Substitutions in a nanobody against a LAGLIDADG homing endonuclease protein

The target is a homing endonuclease LAGLIDADG domain-containing protein from Actinomycetota: MARRAGRLHVAGAMLYWAEGDKGSRNSARLTNSDPDLLVMFVRFLRTYFELPNEKLRVTCNLFADHLDRQVEIEQFWLDLLELPRTCLCKSSVNVYSKYSQKKRRNKLPYGTTRVGVNSTQVVQSIYGSIQEYGGFERPDWLD

The binder starts as this nanobody: QVQLQESGGGLVQPGGSLRLSCAASGTDIEGNVMGWYRQAPGKERELVASILKSGLTNYAESVEGRFTISRDNVKNTLYLQMNSLKPEDTAMYYCRDFNEFSWGQGTQVTVSS

Co-folded model of the target and the binder:
């Protein structure tokens, strides 16, 4: 493994272990409502994988009470993650949530957002780092 | 209701410094994602700095190393320290609260020789 800065690399790997999608061998994807986590994940990806912006994809997952703010929420994520609108995938909007009495906007002001990159090399590196820092082996992750 | 009031803009020579302030009411900025945007004549409004709930900061490439965003939670005030100012920094600067997507009215910064 190439020499790495310590804290961000460990943090990104452990974040992915806890919250990342581990069902794929060719895509690294993380979904969360917390801007701090997604900013950290994108910083991790940029710092250790030298990814051009065109490799990153952003998908917003919204509810009906976000609809009047959908464009603002989408642009908020793009601005915060420093990504062009071409990285934005079609948002998933649950319009049937308008029949719910729960106010999703108050608890999830930005909905949830998925950041992903399609790269086997990135996925393999993250899985290797998780095993190294966690001190275990999962050979089925690397197949 | 959230209200944001910017101040601290003005005319400054290249290489100079200004500190912008944004006084907030109707929200506690400690728990919010906050940002500074700017809009130059004929251009779209752009995010130049943001501060997250955790205190982590982000900057546009054009201002990194020269601008510093910070907040004073006791005074409920967001700041933008702007150093080594350049003519291309000339713009109306806006504070924004990302919980309600509120804008302030802006403060003009003009950098000219």

The target site comprises helical residues P35, D36, V39, R43, E72, I73, F76, D79 and L80, and loop residues D34, R69, E82, P109 and Y110. Numbering runs sequentially along each chain, without an antibody scheme. All structures and outcomes here are a model's predictions, plausible but untested by experiment.

In the starting binder, CDR1 residue V33 rests on target P35 and F76, while framework Y37 and L47 meet target D79. CDR2 lies against target D36, V39, R43 and L80, and CDR3 covers target R69, E72, I73, F76 and Y110.

Round 1. What do V33R in CDR1 and S50D in CDR2 do together?

Prediction: The calculation strongly disfavors them and finds no reliable pose. Binder V33 originally sits on target P35 and F76, and binder S50 grazes target L80. Burying charges against these nonpolar residues is probably costly, though neither substitution is tested alone.

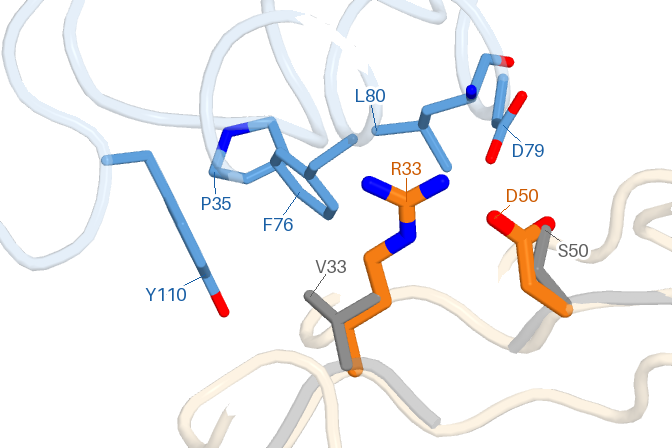
V33R and S50D are overlaid on the earlier pose, with old side chains gray, new ones orange, and target residues, including P35, F76 and L80, blue. In every panel, a dashed line is a polar contact in that particular model; some don't hold up in repeat predictions, and the text doesn't count them.

Round 2. How does L56M in CDR2 fare?

Prediction: It is favored and carried forward. Leucine only brushes target R43, whereas methionine lies against target D36 and V39. Its longer, flexible chain seems to reach surface that branched leucine misses.

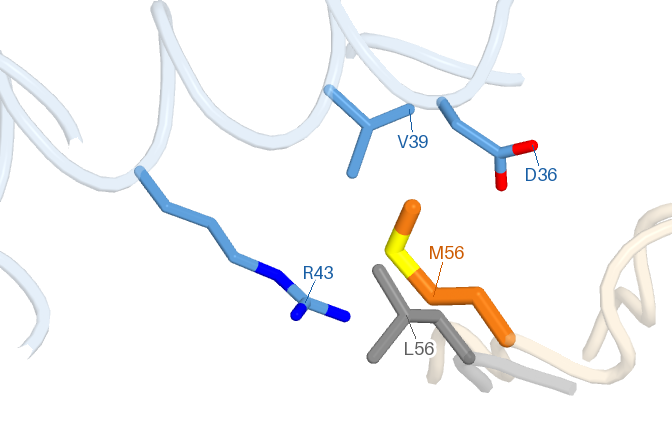
L56M is shown with target D36, V39 and R43.

Round 3. What follows from Y59L in CDR2?

Prediction: The calculation is about indifferent, so tyrosine stays. Both side chains scarcely reach target E82, which suggests that the ring adds little to the interface.

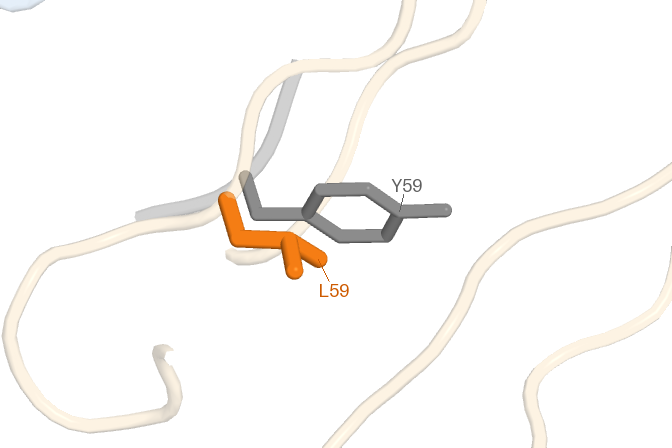
Y59L is shown, with no target residue near enough to draw.

Round 4. What about S54Q and M56V in CDR2, with N99Q and E100G in CDR3?

Prediction: This set is strongly disfavored against the best design so far, and the binder cannot be placed with confidence. Beforehand, binder S54 hydrogen-bonds to target D36, and binder M56 covers target D36 and V39. Target R69 takes a backbone hydrogen bond from binder N99 and a salt bridge from binder E100. Glycine cannot keep that bridge, and glutamine may be too long to replace serine, but the causes cannot be separated.

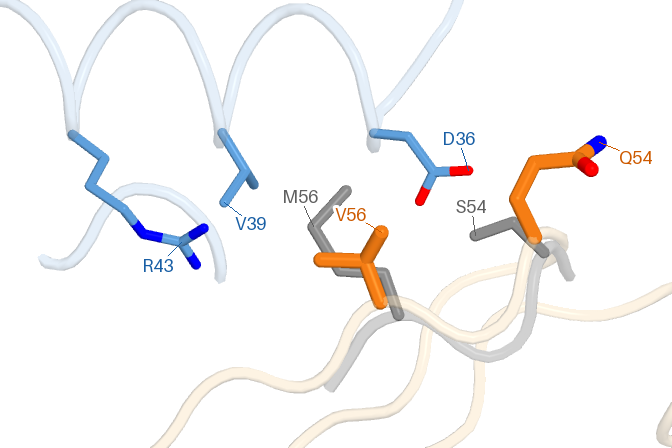
M56V and S54Q appear beside target D36, V39 and R43.

Round 5. How do S50T, L52F and Y59L in CDR2 combine with F101S in CDR3?

Prediction: They are heavily disfavored, with no dependable pose. Before the change, binder L52 nestles against target P35, D36 and L80, and binder F101 spans target R69, E72, I73, F76 and Y110. Phenylalanine might crowd the first patch while serine leaves the second uncovered.

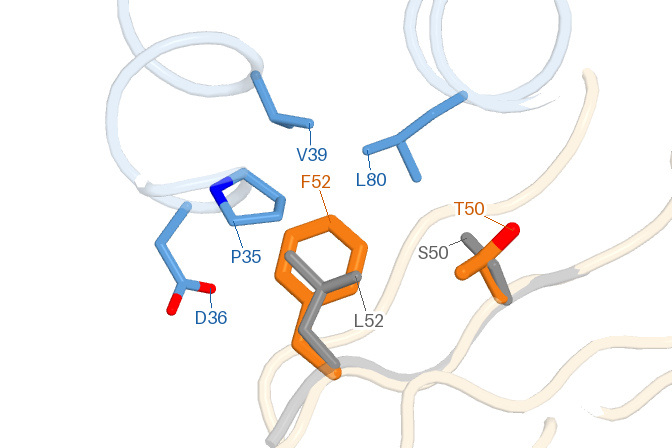
L52F and S50T are overlaid on the earlier pose near target P35, D36, V39 and L80.

Round 6. What happens with S50V and N58W in CDR2, plus F98K and F101N in CDR3?

Prediction: The calculation disfavors them by a wide margin, leaving the pose uncertain. The set replaces the asparagine bonded to target R43 and both rings lying on target F76 and Y110. Polar side chains plausibly suit that aromatic patch poorly, although the bulky tryptophan could also contribute.

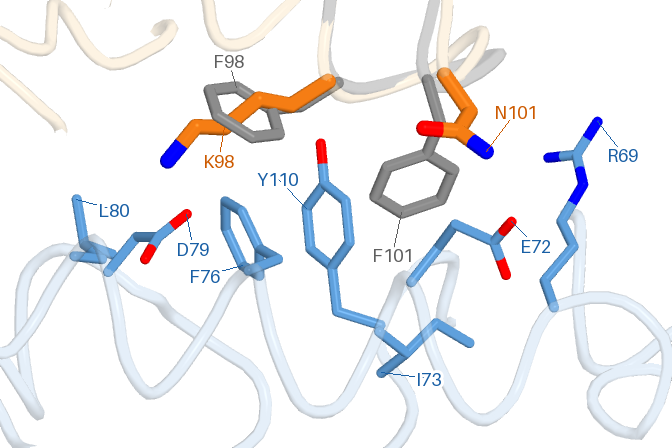
F101N and F98K are overlaid on the earlier pose near target I73, F76 and Y110.

Round 7. What does N58Q in CDR2 do?

Prediction: The substitution is favored and joins L56M. Asparagine's hydrogen bond to target R43 gives way to packing against target V39 and a hydrogen bond to the backbone of target L80. The extra methylene probably supplies the reach. Elsewhere, binder V33 gains contact with target P35, and binder S54 adds a backbone hydrogen bond to target D36.

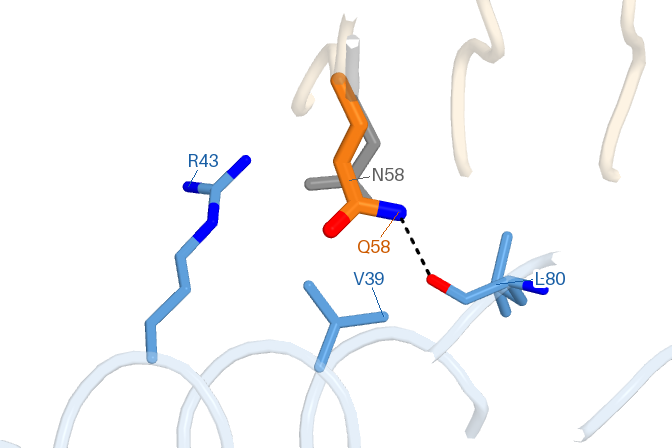
N58Q is shown with target V39, R43 and L80.

Round 8. How does F98M in CDR3 compare?

Prediction: Neither favored nor disfavored, it is not kept in this round. Phenylalanine lies against target F76 and Y110, while methionine keeps the former contact and makes a backbone hydrogen bond to the latter. A flexible nonpolar chain can apparently stand in for this ring.

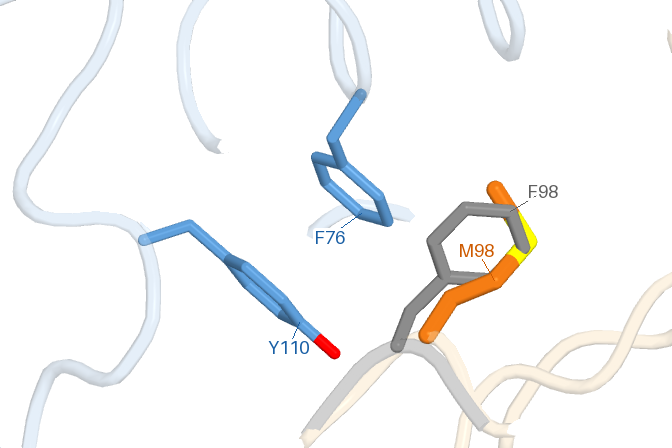
F98M appears beside target F76 and Y110.

Round 9. What comes of V33R in CDR1, K53R and S54T in CDR2, and N99F in CDR3?

Prediction: Together they are strongly disfavored, and no trustworthy pose emerges. Previously, binder V33 contacts target P35, F76 and Y110, binder K53 and S54 face target D36, and the backbone of binder N99 bonds to target R69. As in round 1, arginine may be too large and charged for valine's place, but other substitutions again accompany it.

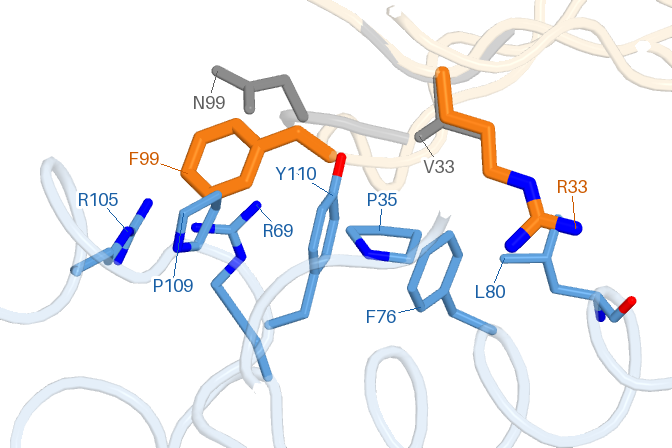
N99F and V33R are overlaid on the earlier pose near target P35, R69, F76 and Y110.

Round 10. What if Y59S in CDR2 accompanies F98M?

Prediction: The calculation favors the pair, and both are kept. Methionine behaves as in round 8, serine barely reaches target E82, just like tyrosine, and binder E100 gains a backbone hydrogen bond to target R69. Since F98M alone is neutral, Y59S seems to matter, by itself or in combination, though its own contacts do not explain why.

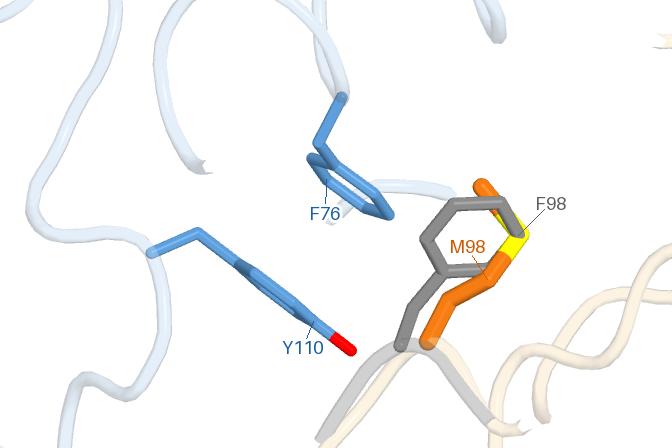
F98M is shown with target F76 and Y110.

Round 11. What is the effect of N99S in CDR3?

Prediction: The result is about level with the best design so far, so asparagine stays. A backbone hydrogen bond to target R69 is exchanged for a hydrogen bond to target Y110. Meanwhile, binder M98 loses its backbone bond to that tyrosine and binder F101 leaves target F76, so gains and losses may cancel.

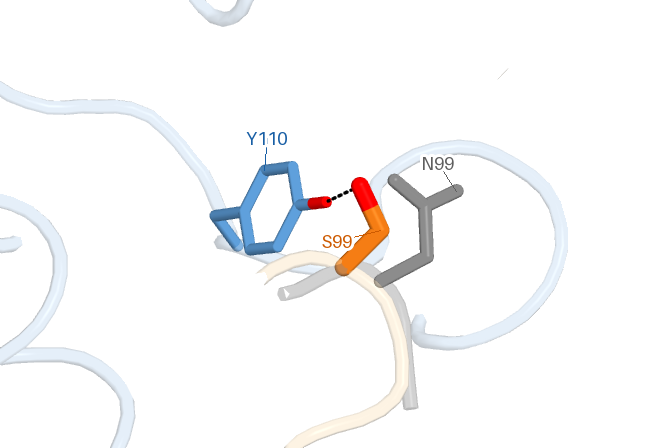
N99S appears beside target Y110.

Round 12. How do S50L, S54T and S59Y in CDR2 fare with F101L in CDR3?

Prediction: They are sharply disfavored, without a credible pose. Binder positions 50 and 59 start with only glancing contacts. Threonine's methyl may disturb serine's hydrogen bonds to target D36, and leucine may cover less of the surface around target I73 and Y110 than phenylalanine does. Undoing Y59S could also cost something.

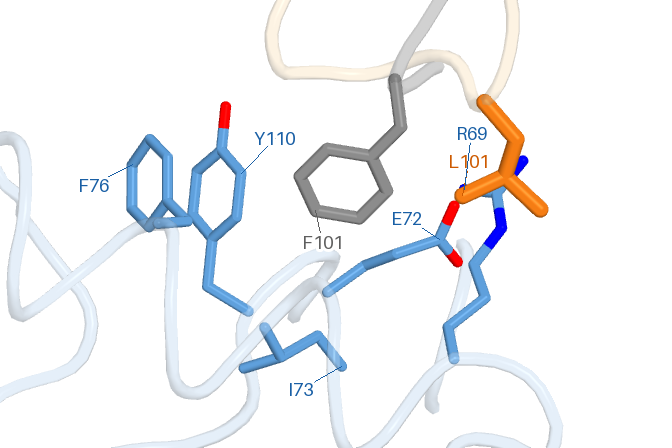
F101L is overlaid on the earlier pose near target R69, E72, I73, F76 and Y110.

Round 13. What about K53Y and S54F in CDR2, with N99F and E100T in CDR3?

Prediction: The calculation strongly disfavors this set. The new rings do find partners: binder Y53 meets target P35 and Y110, binder F54 meets target D36, and binder F99 meets target P109. However, serine's side-chain hydrogen bond to target D36 and the salt bridge to target R69 disappear, and binder V33 leaves target P35. Added packing apparently fails to compensate, perhaps because a ring covers the aspartate without satisfying its charge.

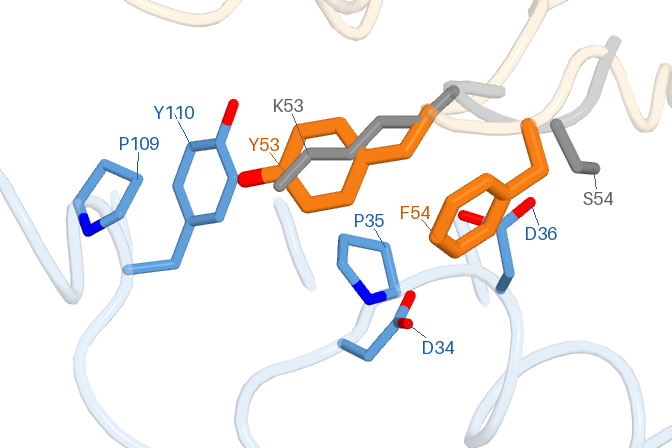
K53Y and S54F are shown with target P35, D36 and Y110.

Round 14. What do K53N in CDR2 and R96K, N99T and E100K in CDR3 do together?

Prediction: They are favored and all carried forward. Binder T99 trades asparagine's backbone bond to target R69 for both packing and a hydrogen bond with target Y110, a role suited to threonine's methyl and hydroxyl. Binder position 53 stays at the fringe near target D36, and position 96 loses its faint contact with target E72. Binder K100 gives up glutamate's salt bridge and backbone bond to target R69, and binder M98 loses its backbone bond to target Y110. Threonine may outweigh these losses, but no variant isolates it.

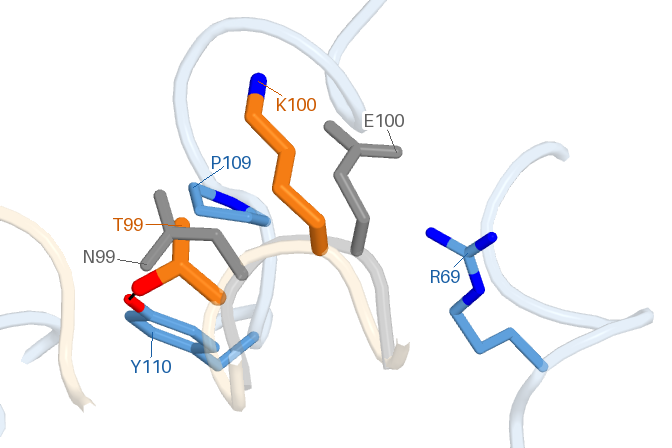
N99T and E100K appear with target R69, P109 and Y110.

Round 15. How does F101A in CDR3 fare?

Prediction: It is disfavored, so phenylalanine stays. The ring lies across target R69, E72, I73 and Y110, of which alanine keeps only E72. The lost packing is the likely cost.

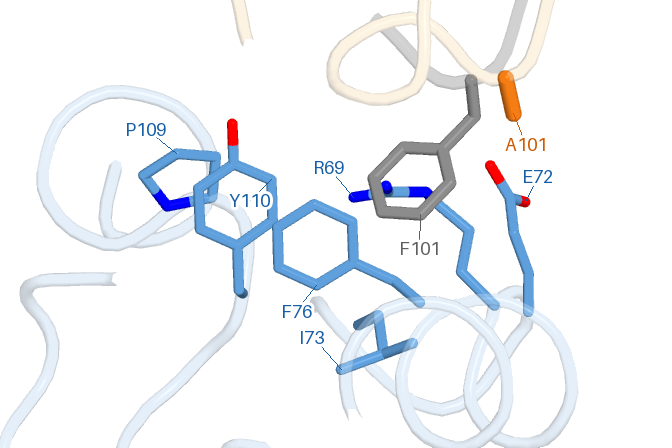
F101A is shown with target R69, E72, I73 and Y110.

Round 16. What does F101P do at the same position?

Prediction: Proline is strongly disfavored and is not kept. The ring's broad packing shrinks to a brush with target E72, and binder T99 loses its hydrogen bond to target Y110. Proline's constrained backbone may distort the loop, adding to the cost of removing the ring.

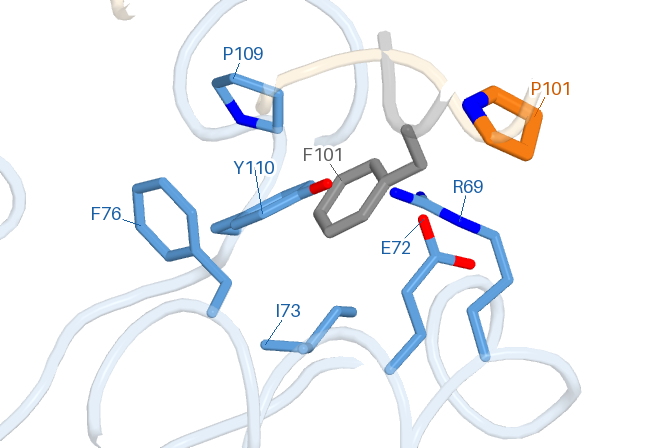
F101P is shown with target R69, E72, I73 and Y110.

The best design overall comes from round 14 and is strongly favored over the start, with a confidently predicted interface. It carries K53N, L56M, N58Q, Y59S, R96K, F98M, N99T and E100K: QVQLQESGGGLVQPGGSLRLSCAASGTDIEGNVMGWYRQAPGKERELVASILNSGMTQSAESVEGRFTISRDNVKNTLYLQMNSLKPEDTAMYYCKDMTKFSWGQGTQVTVSS

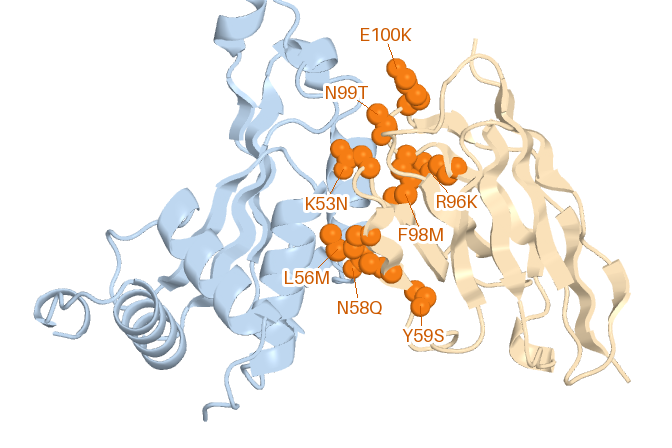
The whole final complex shows the target in pale blue and the binder in pale orange, with side chains that differ from the start as orange spheres.

Against this target, the predictions favor nonpolar packing supported by well-placed hydrogen bonds. Binder F101 supplies a broad ring for the surface around target I73 and Y110, while either methionine or phenylalanine at binder position 98 covers target F76. Binder V33 and L52 provide aliphatic contact with target P35 and L80. Longer reach is favored at binder M56 and Q58, each supported by a single substitution. The modelled hydrogen bonds join binder Y37, S54, the T57 backbone, Q58 and T99 to target D79, D36, R43, the L80 backbone and Y110, respectively. The salt bridge to target R69 appears dispensable.

The predictions argue most directly against alanine or proline at binder position 101. More tentatively, because the evidence comes from combined substitutions, they disfavor arginine at binder position 33 and larger side chains in place of binder S50 or S54.